Target, calmodulin from Spirotrichea: MARKNLTTYLFVDIDLQRAEVREIFELFDKNSSGRVSVSELGTIVRALGLNPTEAEVIEMIKKVDLQGIGSFGLKQLEDLVKEKEKENNPNAFKELVDALRVFDSDKDGLLSAEEFKHAMMTMGEKMQEYEIDEIVNDSDLVQNKQIKIETFAQLIMNRV

Starting design, a 67-residue minibinder: SVEEDEAEIEENLRLIVVKSELHHRARERLRRTGSRRARLEALKHHLQVILYRVRAAEARERRRRRQ

Co-folded model of the target and the binder:
Amino acid sequence: MARKNLTTYLFVDIDLQRAEVREIFELFDKNSSGRVSVSELGTIVRALGLNPTEAEVIEMIKKVDLQGIGSFGLKQLEDLVKEKEKENNPNAFKELVDALRVFDSDKDGLLSAEEFKHAMMTMGEKMQEYEIDEIVNDSDLVQNKQIKIETFAQLIMNRV
Amino acid sequence: SVEEDEAEIEENLRLIVVKSELHHRARERLRRTGSRRARLEALKHHLQVILYRVRAAEARERRRRRQ
Repeated sequence: MARKNLTTYLFVDIDLQRAEVREIFELFDKNSSGRVSVSELGTIVRALGLNPTEAEVIEMIKKVDLQGIGSFGLKQLEDLVKEKEKENNPNAFKELVDALRVFDSDKDGLLSAEEFKHAMMTMGEKMQEYEIDEIVNDSDLVQNKQIKIETFAQLIMNRV
Repeated sequence: SVEEDEAEIEENLRLIVVKSELHHRARERLRRTGSRRARLEALKHHLQVILYRVRAAEARERRRRRQ
């Protein structure tokens, strides 16, 4: 995987993080009030790929809700996520690798493109073949009908 | 402990709800645009749902063995 240099990967990843932060905040802010209860913070940050302990969640709540109102806004969440990114959070990449390893029965770091396609079409909210075919037919990603898990995770995390 | 296993089950179930919605939205963007970015987003969220289902199932099994 050599389509983009390191700087391009880092830039794309940062922009994705901001968009995902906003999207998740909006899911929890169902009344569009601009505020979300601090009780939701642990779930929100875990959905964003962090893995805080319960003690760390308590400290995060203090940071986003300095006045003890019981709620926080998007700006506070964005600032918190930026702070945690500076602490180098490898957990999100590891989680994606772990998810792909569900399909690596040989434990050789490769997954079958056909098995992956089948799983995406049959599990959860089922994807249609046209939604997947571009990826499983991509000759830069798929070699000998197999996909290198770490290469795929890097592609997905960088969204390029 | 059983309480830790129950908390892990509950958290993974909440994460499944969040990521299932993001997956659905990414699929709708993919249908509208055909973009590779939307396609990768849909795949990412779907994989995350699968991971959280596996983690919830593992926690349920640990709870069962402890009871």

The site has two parts. Binder helix 1 runs past target residues including Glu23, Leu27, Thr43 and Arg46. Binder helix 2 lies along a hydrophobic surface that includes the target's Leu96, Phe116, Met120, Met127 and Ile135, bordered by its acidic Glu95, Glu131 and Glu134. Every structure and outcome here is a computed prediction, and none is a laboratory measurement.

Each candidate is made from the working design, the best so far, and compared with it. Edits always refer to binder residues.

What does Y52K, in helix 2, do to the starting design?

Prediction: The candidate ranks lower and is set aside. The binder's Tyr52 hydrogen-bonds to the target's Glu95. Lysine could in principle pair with that acid, but it finds no steady partner. The pose shifts and binder Glu11 loses its contacts with target Thr43 and Arg46, suggesting that the tyrosine helps position the binder.

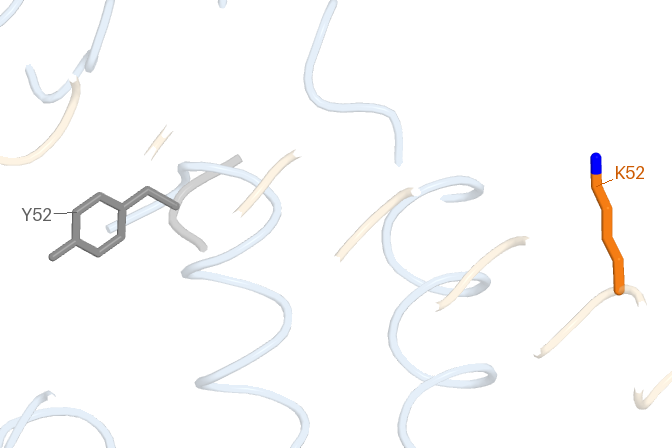
Y52K in superimposed binders, with the old side chain gray and the new one orange; target residues, blue in these close-ups, are too distant to appear here. Here and below, any dashes link polar atoms that lie close in one sampled model; the discussion ignores those that don't recur across predictions.

How do R37K and R39L fare together in helix 2?

Prediction: The ranking is about level, so neither edit is kept. Binder Arg37 only grazes target Leu16, and lysine makes no lasting contact. Binder Arg39 forms a salt bridge with target Glu134 and hydrogen-bonds to the backbone of Tyr130 and Glu131. Leucine gives up those bonds but still packs against target Glu134 and Ile135, which may be enough here.

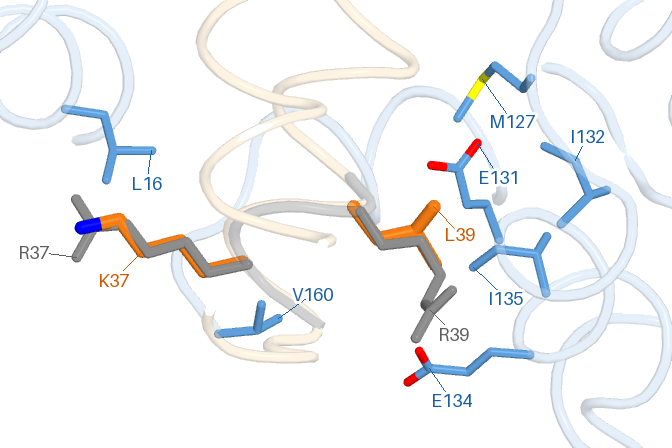
R37K and R39L, with target residues including Leu16, Glu131, Glu134 and Ile135.

What happens with K44W and H46I, also in helix 2?

Prediction: The candidate holds even, and the working design stays. Trp44 trades lysine's salt bridge to target Glu20 for broader packing against Leu96, Ile156, Met157 and Arg159. Binder His46 rests on target Met120 and Met127 and hydrogen-bonds to the backbone of Met123, whereas isoleucine hardly reaches the surface. A gain at one position may cancel a loss at the other.

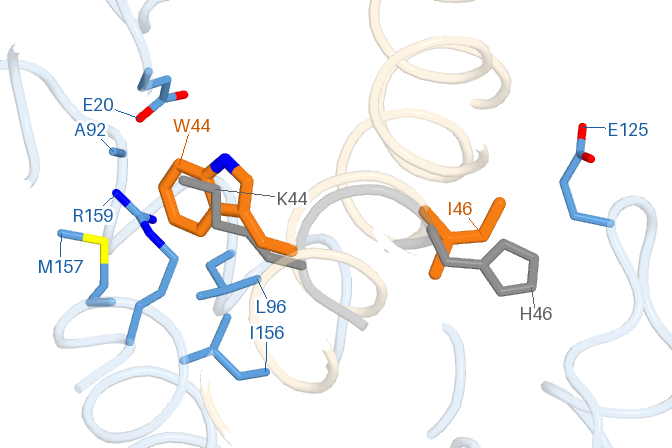
K44W and H46I, with target residues including Glu20, Leu96, Glu125 and Ile156.

Where does the helix 1 pair L22F and L30F rank?

Prediction: It falls far behind and is dropped. Binder Leu22 sits against target Glu23, Ile24 and Leu27, and binder Leu30 against Glu131. With both phenylalanines, no reliable pose emerges, so there are no new contacts to read. The larger, rigid rings may fit poorly, but neither can be blamed alone.

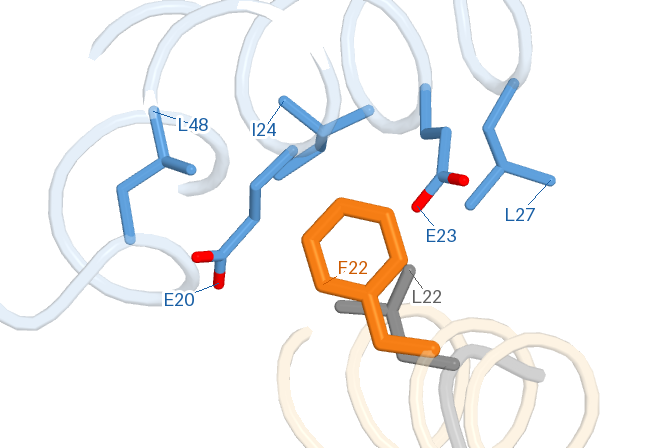
L22F, with target residues including Glu23, Ile24 and Leu27.

What is the effect of K19F in helix 1?

Prediction: The rank is essentially unchanged, and the edit is not adopted. Binder Lys19 makes a salt bridge with target Glu20 and a hydrogen bond to the backbone of Ala47. Phenylalanine retains only the packing on Ala47, so those polar bonds appear dispensable.

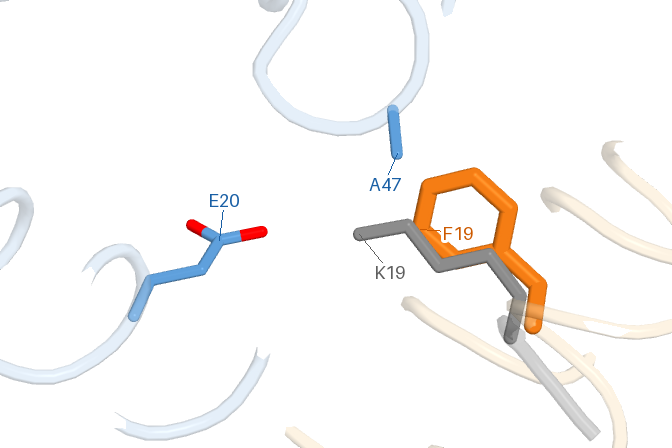
K19F beside the target's Glu20 and Ala47.

How does the binder respond to L22A in helix 1 with I50F in helix 2?

Prediction: It is predicted to bind far worse, and both edits are discarded. Alanine removes most of the side chain that meets target Glu23, Ile24 and Leu27. Phenylalanine adds bulk where binder Ile50 fits against target Phe103 and Met123. No dependable pose is found, and lost packing, crowding or both could be responsible.

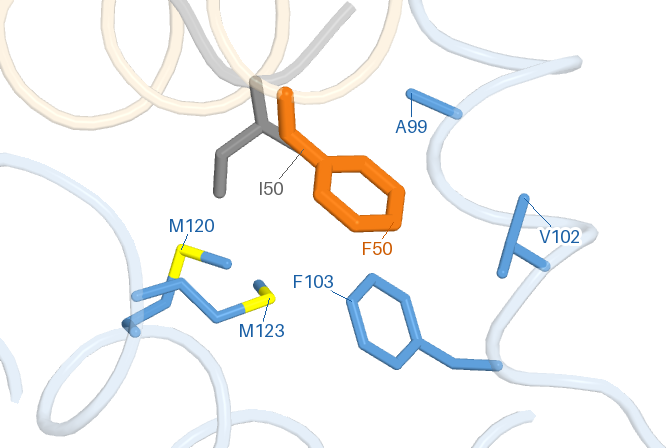
I50F, with target residues including Val102, Phe103 and Met123.

What comes of combining R29Q in helix 1 with L43W in helix 2?

Prediction: The pair is inferior by the score and is not kept. Gln29 loses arginine's salt bridge to target Glu23. Trp43 keeps leucine's contacts with target Phe116, Met120, Met127 and Ile135, adds Ile132 and Phe152, and hydrogen-bonds to the backbone of Glu131. Meanwhile, binder Leu22 and His23 lose contacts. The extra bulk may disturb helix 1, or the missing salt bridge may be the cost.

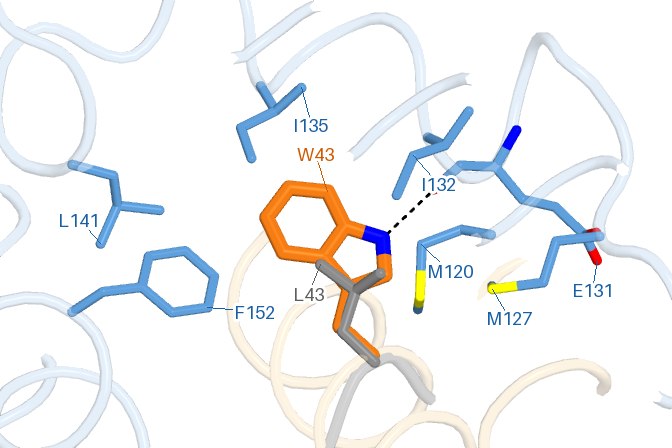
L43W, with target residues including Met120, Met127, Ile135 and Phe152.

How do L22I and H24W perform in helix 1?

Prediction: They come out behind, leaving the working design as it is. Ile22 touches the same target residues as leucine. Trp24 loses histidine's hydrogen bond to target Glu125 and gains no stable contact, while binder His23 and Arg27 also lose bonds to Glu125. Loosening at this target loop is a plausible cause, though the isoleucine may contribute.

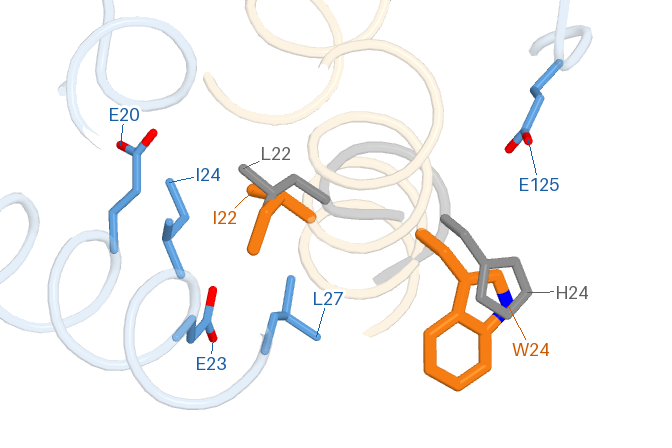
L22I and H24W, with target residues including Ile24, Leu27 and Glu125.

What does R39H do in helix 2?

Prediction: The candidate ranks far lower and is rejected. Arginine's contacts around target Glu131, Glu134 and Ile135 give way to an uncertain pose. Lost charge alone is an unlikely explanation, since leucine is tolerated here alongside R37K. Histidine's polar ring may supply neither arginine's reach nor leucine's hydrophobic packing.

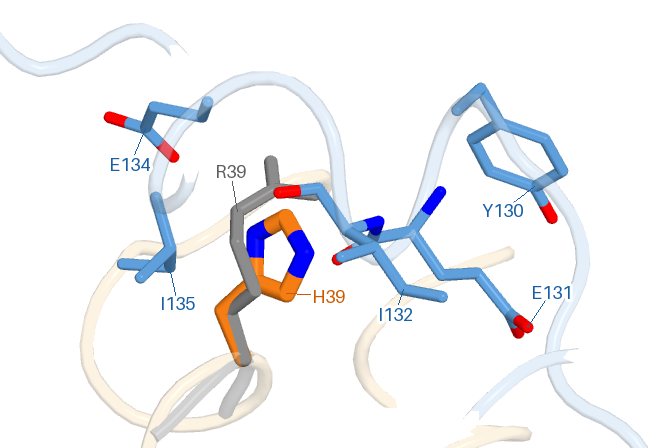
R39H in superimposed binders, with target residues including Glu131, Glu134 and Ile135.

What happens when R39L is paired with A42M in helix 2?

Prediction: This candidate is predicted to bind better and becomes the working design. Leu39 gives up arginine's polar bonds but packs against target Glu131, Glu134 and Ile135. Binder Ala42 only brushes target Met127, while the longer, flexible methionine settles against both Met127 and Glu131. Binder Leu43 also gains target Phe152 and Ile156. The earlier level result with R39L points toward the methionine, although A42M is not tested alone.

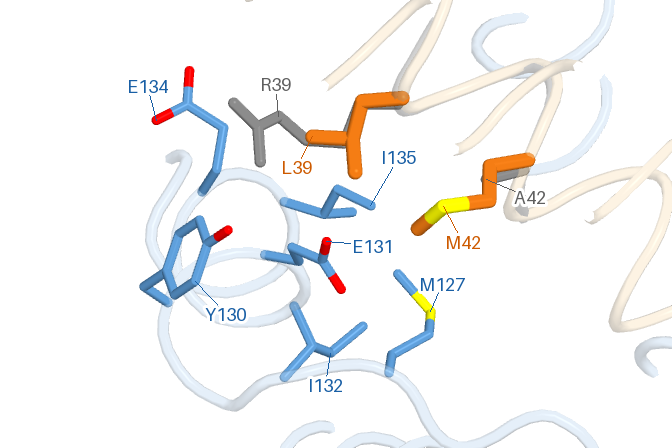
R39L and A42M, with target residues including Met127, Glu131, Glu134 and Ile135.

How do K44M and Q48E fare in helix 2?

Prediction: They come out ahead, and both are carried forward. In the working design, Lys44 packs only on target Ile156. Methionine also reaches Leu96 and Arg159, and removes a positive charge from a largely hydrophobic spot. Binder Gln48 skims target Glu95, and glutamate has no consistent partner. The contacts favor Met44 as the explanation, but the pair does not separate the two effects.

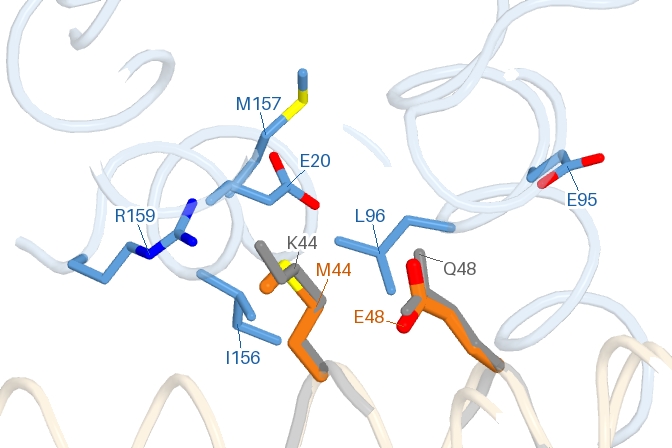
K44M and Q48E, with target residues including Glu95, Leu96, Ile156 and Arg159.

What follows from M42A with R55Y in helix 2?

Prediction: The candidate is far inferior by the score, so Met42 and Arg55 stay. Alanine gives up the packing on target Met127 and Glu131. Tyrosine cannot reproduce arginine's salt bridges to target Glu95 and Asp98, and in the shifted pose it only grazes Glu131. Two separate holds on the target go at once, and either loss could matter.

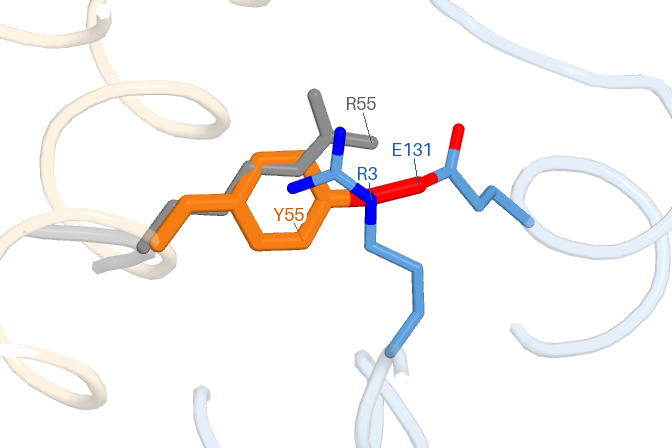
R55Y in superimposed binders, with the target's Arg3 and Glu131.

Where do E21Q in helix 1 and R55A in helix 2 leave the design?

Prediction: It ranks far lower, and neither edit is retained. Binder Glu21 packs on target Leu27, and glutamine is similar in size. Alanine removes the charge that pairs with target Glu95 and Asp98. No trustworthy pose results. Both candidates lacking Arg55 fall sharply, which suggests that its salt bridges matter, though each carries a second edit.

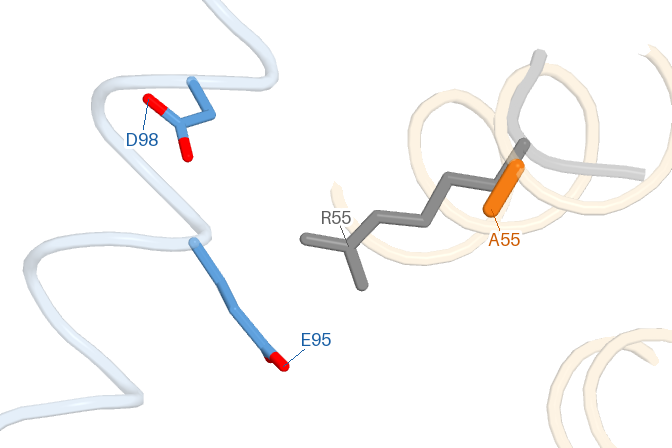
R55A beside the target's Glu95 and Asp98.

What is the outcome of R36V with L47I in helix 2?

Prediction: The pair lands far behind and is dropped. Binder Arg36 has a salt bridge to target Asp138 and a hydrogen bond to the backbone of Val160. Binder Leu47 nestles among target Leu96, Leu100, Phe116 and Met120. The candidate adopts a different pose, with Val36 on target Val102 and Ile47 on Met120 alone. The lost charge may be the cause, or isoleucine's branching near the backbone may not suit the pocket.

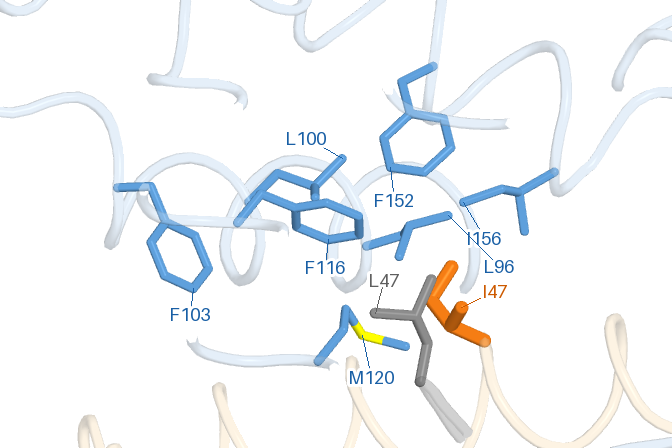
L47I, with target residues including Leu96, Leu100, Phe116 and Met120.

How does L40Y fare in helix 2?

Prediction: It is superior by the score and becomes the working design. Binder Leu40 lies against target Arg159 and Val160, at the end of the chain. Tyrosine spans Ile135, Leu155, Ile156 and Arg159, and binder Arg36 gains a salt bridge to target Glu134. This single edit earns the credit, probably because its broad ring covers more hydrophobic surface, even as some helix 1 contacts fade.

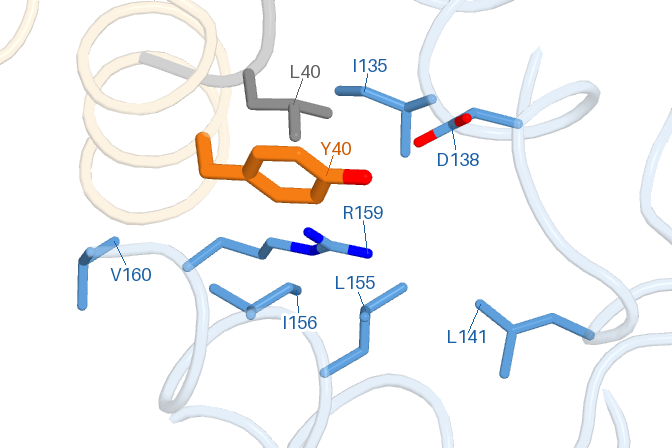
L40Y, with target residues including Ile135, Leu155, Ile156 and Arg159.

What do S20A in helix 1 and R37N in helix 2 bring?

Prediction: The candidate is predicted to bind worse and is set aside. Neither serine nor alanine at binder position 20 holds a target contact. Binder Arg37 now hydrogen-bonds to target Gln17 and packs on Val160. The shorter asparagine bonds instead to the backbone of Arg159, and the pose shifts. Lost reach is a likely cause, though S20A could act indirectly.

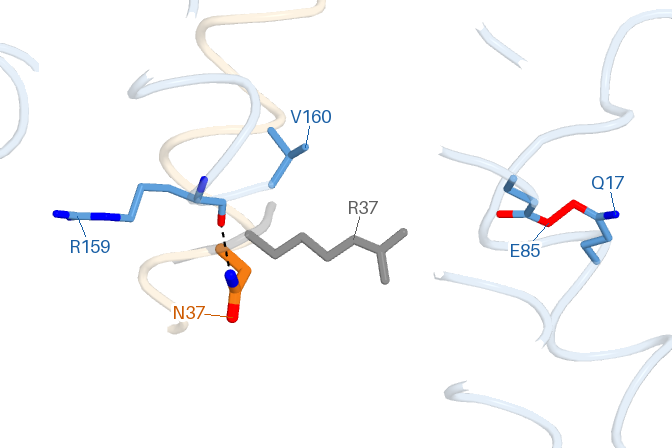
R37N, with target residues including Gln17, Arg159 and Val160.

How does the design respond to E41P and L47A in helix 2?

Prediction: It ranks far lower, and the working design stands. Pro41 loses glutamate's packing on target Val160, and proline tends to disrupt helices because it cannot donate a backbone hydrogen bond. Ala47 is too small to replace leucine against target Leu100, Phe116 and Met120, and it makes only glancing contacts in a different pose. Either edit could account for the drop.

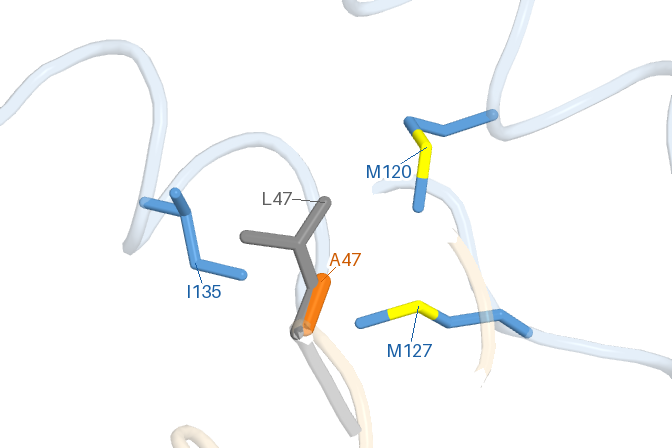
E41P is paired with the L47A edit shown here in superimposed binders, near the target's Met120, Met127 and Ile135.

The best design overall carries R39L, L40Y, A42M, K44M and Q48E. It is predicted to bind far better than the start, with a confidently modelled interface.

Final design: SVEEDEAEIEENLRLIVVKSELHHRARERLRRTGSRRALYEMLMHHLEVILYRVRAAEARERRRRRQ

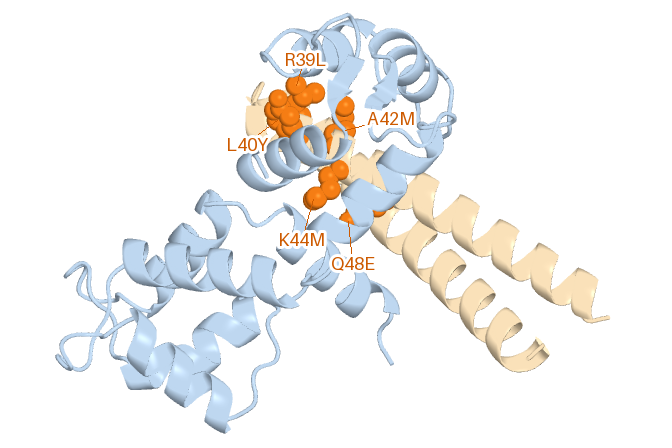
The whole final complex, with the target pale blue, the binder pale orange and side chains that differ from the start as orange spheres.

For this target, the predictions favor an interface carried mainly by binder helix 2, with a well-filled hydrophobic face. Leu39 and Met42 cover the area around target Ile135 and Met127, Tyr40 spreads over Leu155 and Ile156, and Met44 reaches Leu96. Binder Leu43, Leu47 and Ile50 form the center, and candidates that enlarge, shrink or reshape these side chains all rank lower, though always with a second edit.

At the edges, the predictions favor long, polar side chains: binder Arg36 by target Glu134 and Asp138, Arg37 by Gln17, Tyr52 by Glu95, and Arg55 by Glu95 and Asp98. Binder Glu48 sits near the like-charged target Glu95, so its own value is uncertain. The clearest things to avoid are histidine at binder position 39 and lysine at 52. Paired edits also argue against proline within helix 2, removing Arg55 and replacing Leu22, even though Leu22 has no steady contact in the final model.